User: The target is a DUF1851 domain-containing protein from Oscillospiraceae. Where does this 64-residue minibinder sit on it?

Target: MYRIFDEKSIPKWNDIVKKSFPKYKNQISVFGYDWLGRIFALDTQRDVVLIFEPGTGEILNTEENFVNFHDSEIPQYHDACLASEFFNEWFEANGNFVLPHNKCVGYKVPLFLNGEDDIENLEVSDMEVYWEIMMPLMNL

Starting binder: MSFFSLLSDSKQIIELAVEILEKPAKTHDYYLLKDKESGEYILVFDEQLPFYNIEDDLEIVKFR

A model of the two together, with the target as the first chain:
């Protein structure tokens, strides 16, 4: 599952991401999120899509520009970039629960604190609460 | 990259993503849904579509 933000949400999410990952406080613009609560943003200086991961504390560089990310990467390679196999496993185990707006599947124990990367360590969370909890833990 | 500096406008970035995704798929089929309540667009692949309730809050914007 991948969602493109409504434009009214973007100022809030830009602020949250920049506070959580201070190295990128300039020249990013968020545009979407996925089922894992990851935030997709454009590095406007380099034209590359970055993925900000609260569960790992990492920033993934897709090495795709904005146009190619939406035209090719997501449609063709969503298994890799959206972890679709992991999502399908969670989805089936959780009664085919369709995630509503502003919800995600977050780690109960973040991976950077040695949480397991499996469905037993996942729970439905509010996007804002998940990022609020993970932000101070990422900055230890 | 001066062109991409112009893409720092959040509205333009969102509109461009939707515009690209609304075009006919080149190699893989997907659906683009509009969530009327949130204003968000949802990218959905074929096997997941039957679980979405399309009637009231969701609109199919792109069908394949």
């Amino acid at each position: 599952m991948y969602r493109i933000f409504d434009e009214k949400s973007i100022p809030k999410w830009n602020d949250i991401v920049k506070k959580s990952f201070p190295k990128y406080k300039n020249q990013i613009s968020v545009f979407g999120y996925d089922w894992l609560g990851r935030i997709f943003a454009l590095d406007t200086q380099r034209d590359v899509v970055l993925i900000f991961e609260p569960g790992t504390g990492e920033i993934l560089n897709t090495e795709e520009n904005f146009v190619n990310f939406h035209d090719s990467e997501i449609p063709q390679y969503h298994d890799a970039c959206l972890a679709s196999e992991f999502f399908n496993e969670w989805f089936e185990a959780n009664g085919n629960f369709v995630l509503p707006h502003n919800k995600c599947v977050g780690y109960k124990v973040p991976l950077f604190l040695n949480g397991e990367d499996d469905i037993e360590n996942l729970e439905v969370s509010d996007m804002e609460v998940y990022w609020e909890i993970m932000m101070p833990l990422m900055n230890l | 990259m001066s062109f991409f500096s112009l893409l720092s406008d959040s509205k333009q970035i969102i509109e461009l993503a939707v515009e690209i995704l609304e075009k006919p798929a080149k190699t893989h089929d997907y659906y683009l849904l509009k969530d009327k309540e949130s204003g968000e667009y949802i990218l959905v692949f074929d096997e997941q579509l039957p679980f979405y309730n399309i009637e009231d809050d969701l609109e199919i914007v792109k069908f394949r």

Reply: The binder's second helix lies against target F31, F66 and H70, its second strand pairs with target Y2 to I4, and its third helix meets target F87 and F91. All structures and outcomes here are computed, not measured.

User: Is the S8L+Y52L variant a weaker or stronger partner for the target?

Reply: Apparently neither, by prediction. Binder position 8 has no stable contact as serine or leucine, and leucine at loop position 52 rests on target V98 as tyrosine does, suggesting the ring is dispensable. The starting binder remains the working design.

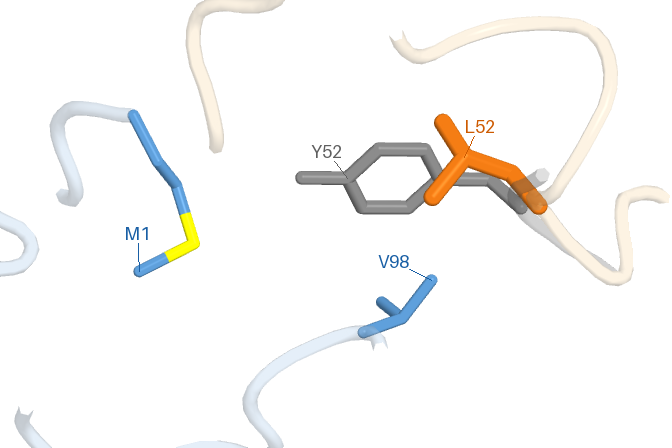
Y52L near target M1 and V98, with the old side chain gray, the new one orange and target residues blue. The close-ups each come from a single predicted structure, whose polar contacts are dashed; some don't hold up in repeat predictions, and the text doesn't count them.

User: If we swap in S10P+Q48H, does the binder hold on any differently?

Reply: Yes, it is predicted to hold on better. In the second helix, proline extends serine's contact with target I10 to E7 and P11, and binder L7 gains a backbone hydrogen bond to target S29. Histidine, like glutamine, touches target F87 and F91 and hydrogen-bonds to N88. Either new ring could improve the fit, and both edits enter the working design.

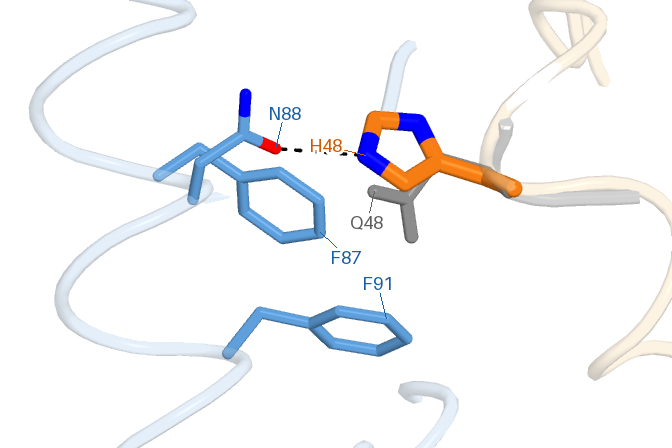
Q48H beside target F87, N88 and F91.

User: Could I14Y+E40D cost the binder some of its grip?

Reply: Yes, the modelled grip loosens. Tyrosine in the second helix leaves target I10 and F31 to lie along residues 4 to 7. In the second strand, the shorter aspartate keeps the salt bridge to target R3 but loses I4 and H101. Either loss may matter, and neither edit stays.

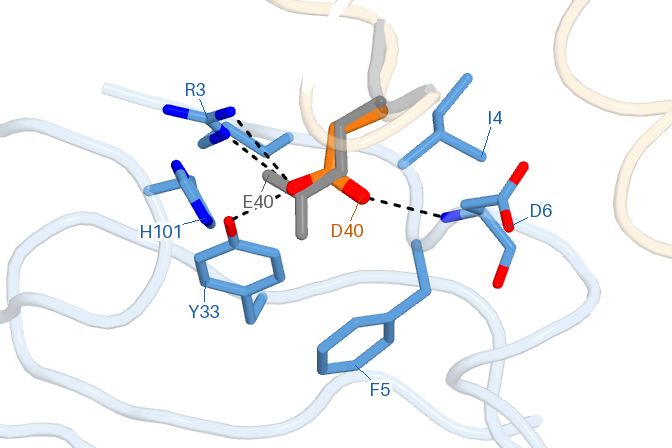
E40D among target R3, D6, Y33 and H101.

User: Judge F4L+F51Y: does binding drop?

Reply: No, predicted binding climbs, and both edits join the working design. Leucine in the first helix keeps target D47 and adds T44. Tyrosine in the third helix meets target F91 and N96 just as phenylalanine does. Its hydroxyl may suit that partly polar spot, but this trial cannot divide the credit.

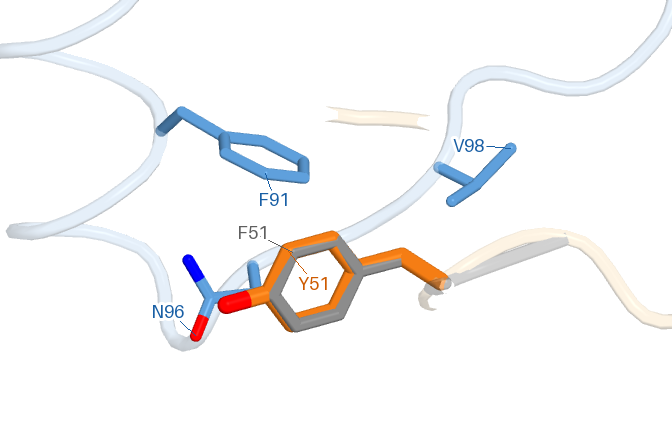
F51Y beside target F91, N96 and V98.

User: Describe the change in predicted affinity from S8Q+L58Y.

Reply: Predicted affinity holds steady, so neither edit is kept. Where serine only grazes the target, glutamine reaches its Q27 and hydrogen-bonds to T44. Tyrosine gives the third strand a new hydrogen bond to target R3. Such bonds may merely replace those made with water.

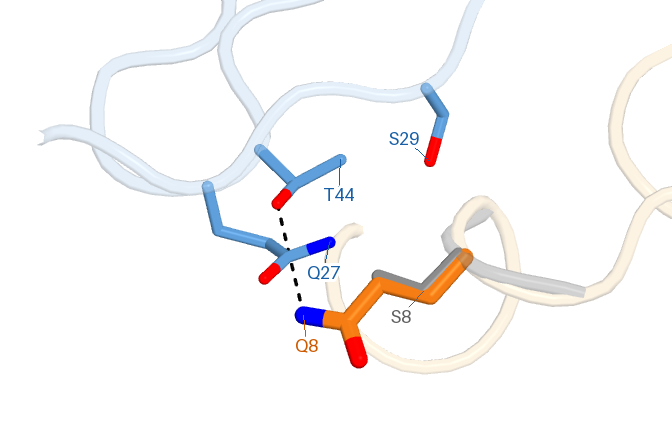
S8Q near target Q27, S29 and T44.

User: If the binder carried L7K+Y41F, would binding get stronger?

Reply: No, it is expected to weaken, and the pair is dropped. Lysine in the first helix turns to target T44, giving up leucine's contacts with S29, L42 and F66. Binder position 41 keeps its backbone pairing with target I4, so lost hydrophobic packing at 7 seems the likelier cause.

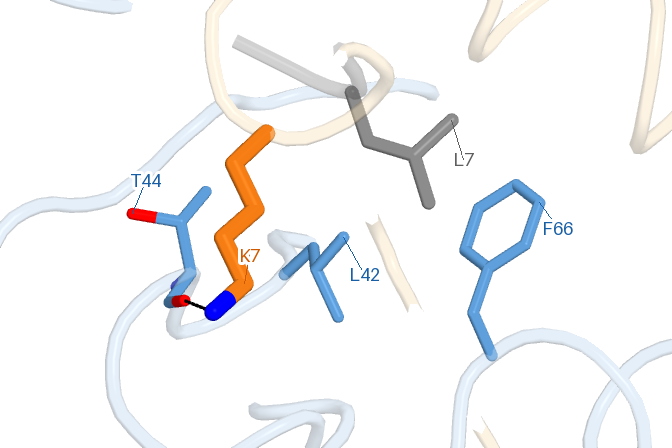
L7K with target L42, T44 and F66.

User: Is S8Q+F45E a weaker or stronger partner?

Reply: Neither, the prediction suggests, so the working design stands. Glutamine again bonds to target T44. Glutamate in the second strand gives up phenylalanine's packing against target M1, H78 and L82, and only brushes S84. That packing may be dispensable, or the edits may offset each other.

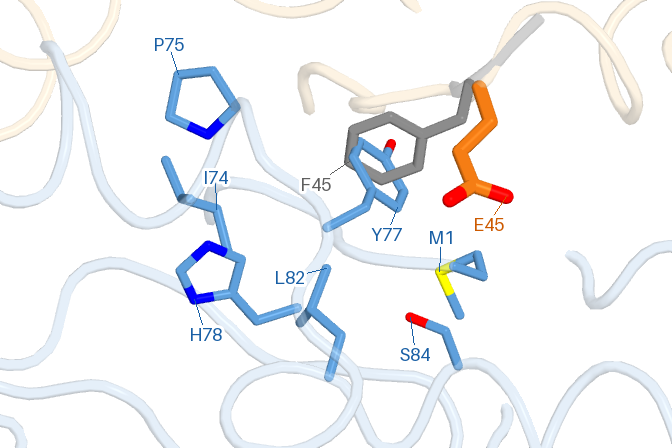
F45E near target M1, H78, L82 and S84.

User: With H28N+Y52F swapped in, does the binder hold on differently?

Reply: Yes, it loses some hold in the model, and both edits are discarded. Asparagine lacks the loop histidine's contacts with target P75 and Q76, while phenylalanine still meets target V98. Since position 52 appears to tolerate leucine, suspicion falls mainly on H28N.

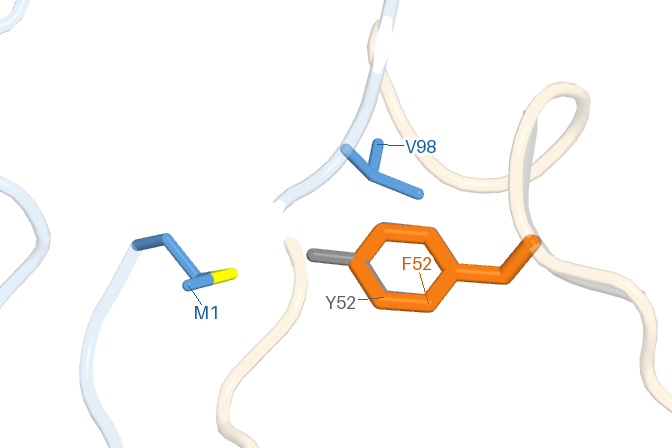
Y52F near target M1 and V98.

User: Could L21Q+Y30L cost some grip?

Reply: Yes, the predicted grip loosens greatly, so neither stays. Glutamine in the second helix keeps target H70 and adds a hydrogen bond to its backbone, and leucine in the first strand keeps target P75. Farther away, binder L7 loses target S29 and F66, suggesting a shifted fit. The local contacts do not explain so large a fall.

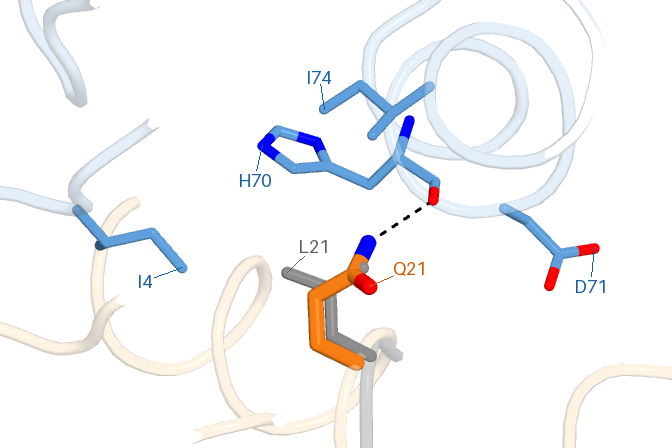
L21Q among target I4, H70, D71 and I74.

User: Judge H48Q+Y51F: does binding drop?

Reply: Yes, computed binding drops, so binder H48 and Y51 stay. Both reversions preserve their own contacts around target F91, though binder E47 loses its hydrogen bond to target N88. At least one of the earlier third-helix edits therefore seems to contribute.

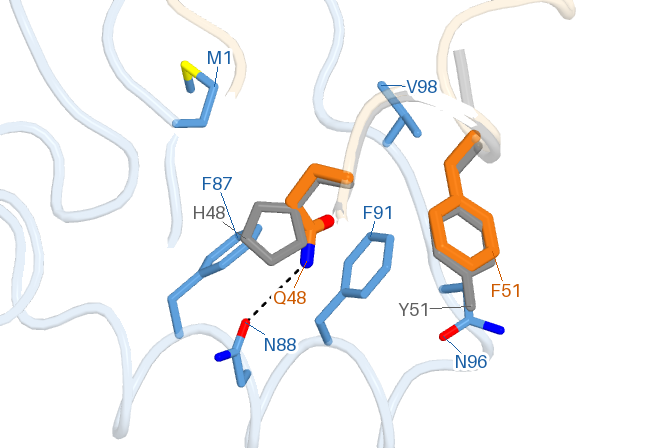
H48Q+Y51F beside target F87, N88, F91 and N96.

User: How does predicted affinity change with L21F+E40Q?

Reply: Predicted affinity falls, and the pair is set aside. Phenylalanine keeps target H70 and adds Y2 and I4. Glutamine hydrogen-bonds to target R3, D6, Y33 and N102, but loses glutamate's salt bridge and its hold on target H101. The missing charge or the bulkier ring may outweigh the added contacts.

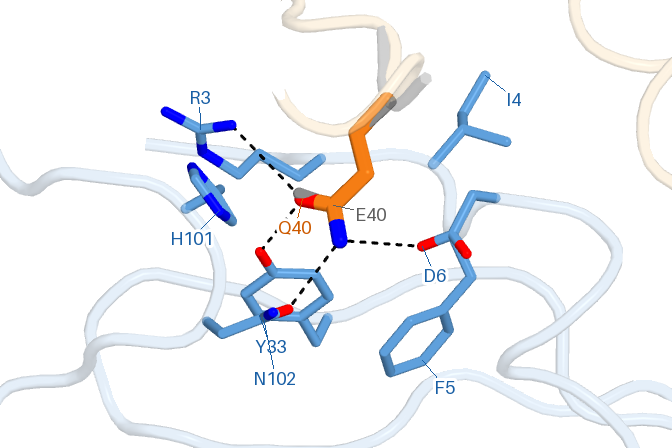
E40Q among target R3, Y33, H101 and N102.

User: Would carrying L16F+L21A strengthen binding?

Reply: No, modelled binding weakens instead, and neither second-helix edit is kept. Phenylalanine adds target V67 to the existing F66 contact, while alanine loses target H70 and scarcely reaches I4. Alanine may be too small to fill leucine's place.

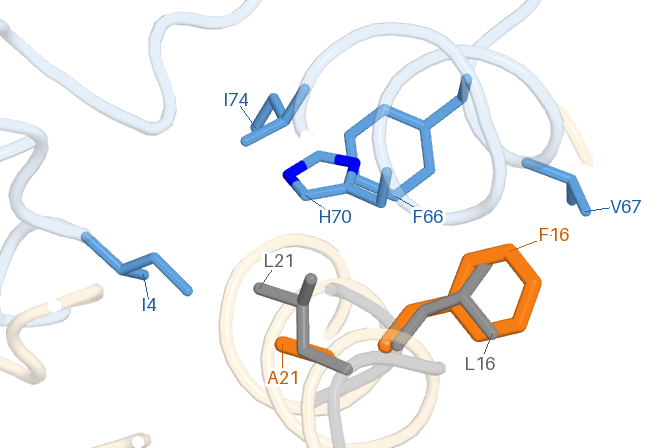
L16F+L21A with target I4, F66, V67 and H70.

User: Does I14T+H48L make a weaker or stronger partner?

Reply: Apparently neither, in the model, leaving the working design unchanged. Threonine keeps target I4 but loses E7, I10 and F31. Leucine still lies against target F87 and F91, while binder positions 47 and 48 both lose their hydrogen bonds to target N88. Those bonds seem inessential, unless leucine's hydrophobic packing compensates.

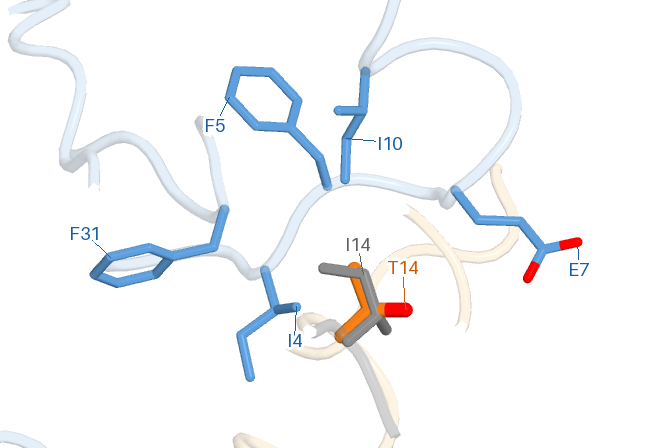
I14T among target I4, E7, I10 and F31.

User: If we swap in L4F+F45H, does the hold change?

Reply: Yes, the predicted hold slips, so both are dropped. Phenylalanine at 4 keeps target T44 but loses D47, and histidine keeps target H78 but loses M1 and L82. Glutamate at 45 sheds that packing too without an evident penalty, which tentatively points to L4F.

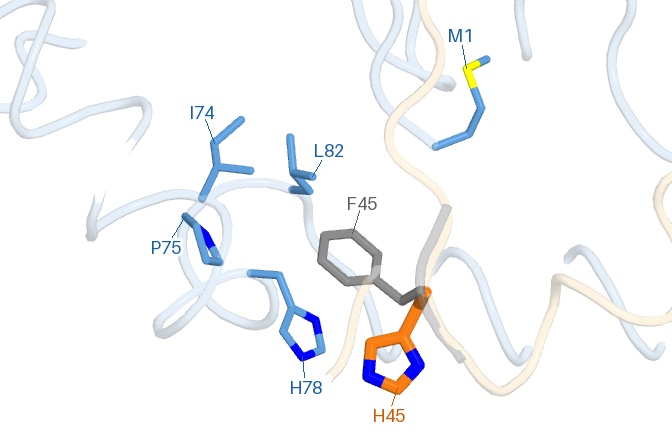
F45H near target M1, H78 and L82.

User: Could I13M+E40D cost the binder grip?

Reply: Yes, the computed grip loosens, and neither is retained. Methionine in the second helix keeps target F31 and F66 but loses S29 and L42. Aspartate again preserves the bridge to target R3 while losing I4 and H101, hinting that reach matters as well as charge.

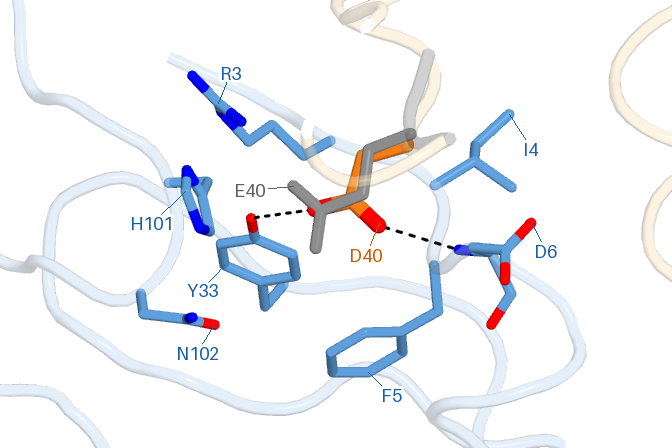
E40D with target R3, I4, Y33 and H101.

User: Judge K11A+H28F: does binding drop?

Reply: Yes, it is predicted to drop, and the working design stands. Alanine in the second helix nearly loses lysine's contact with target E7 and removes a positive charge near that acid. Phenylalanine keeps target P75 and Q76 but lacks histidine's polarity. Either could be responsible.

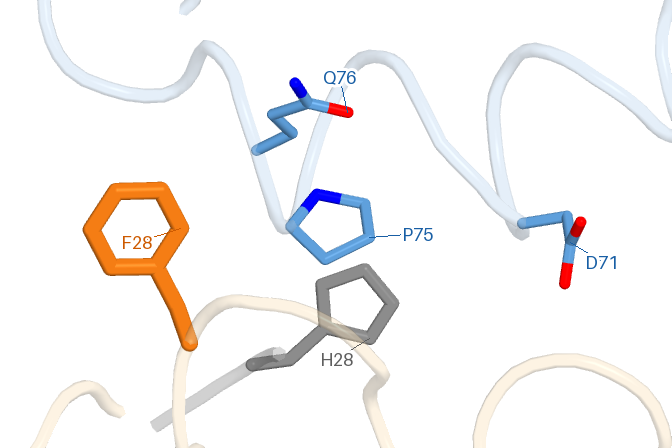
H28F beside target D71, P75 and Q76.

User: Describe the change in predicted affinity from A17I+I42L.

Reply: Predicted affinity falls, so neither is adopted. Isoleucine adds target I4 and F31 to alanine's contacts with F66 and H70, but nearby binder I13 loses target S29 and L42. Strand position 42 still touches target R3. The extra bulk at 17 may nudge the second helix out of place.

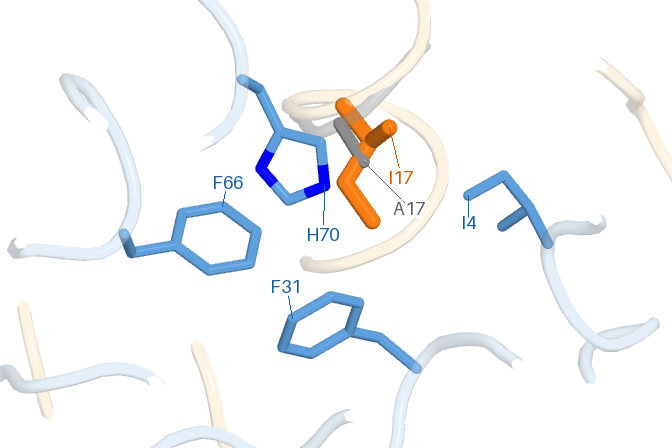
A17I among target I4, F31, F66 and H70.

User: Which design comes out best overall?

Reply: The working design with F4L+S10P+Q48H+F51Y, which has a confidently modelled interface and is predicted to bind far better than the start.

Final binder: MSFLSLLSDPKQIIELAVEILEKPAKTHDYYLLKDKESGEYILVFDEHLPYYNIEDDLEIVKFR

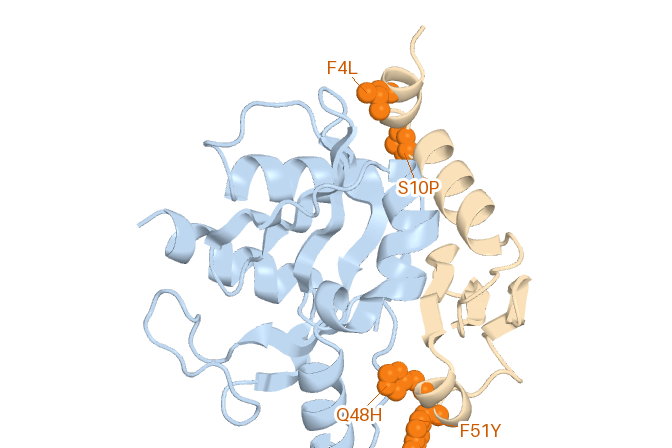
The whole final complex, with the target pale blue, the binder pale orange and side chains that differ from the start as orange spheres.

User: What does this target want from a binder?

Reply: Because the edits come in pairs, single-position preferences are inferences. The predictions favor aliphatic side chains over target F31, L42, F66 and H70: binder L7, I13, a small A17 and a medium-sized L21. Alongside, binder Y41 and L43 pair with the target's backbone, while E40 supplies both the charge for target R3 and the length for target H101.

They also favor binder H28 against target P75 and Q76, and the binder combinations P10 with H48 and L4 with Y51, which place polar rings against target F91. Binder positions 8, 45 and 58 look more forgiving.

The predictions argue against lysine at binder position 7, extra bulk at 17, shortening or neutralizing 40, and making 21 polar, tiny or aromatic. Added contacts alone do not ensure better predicted binding, especially when existing packing is lost.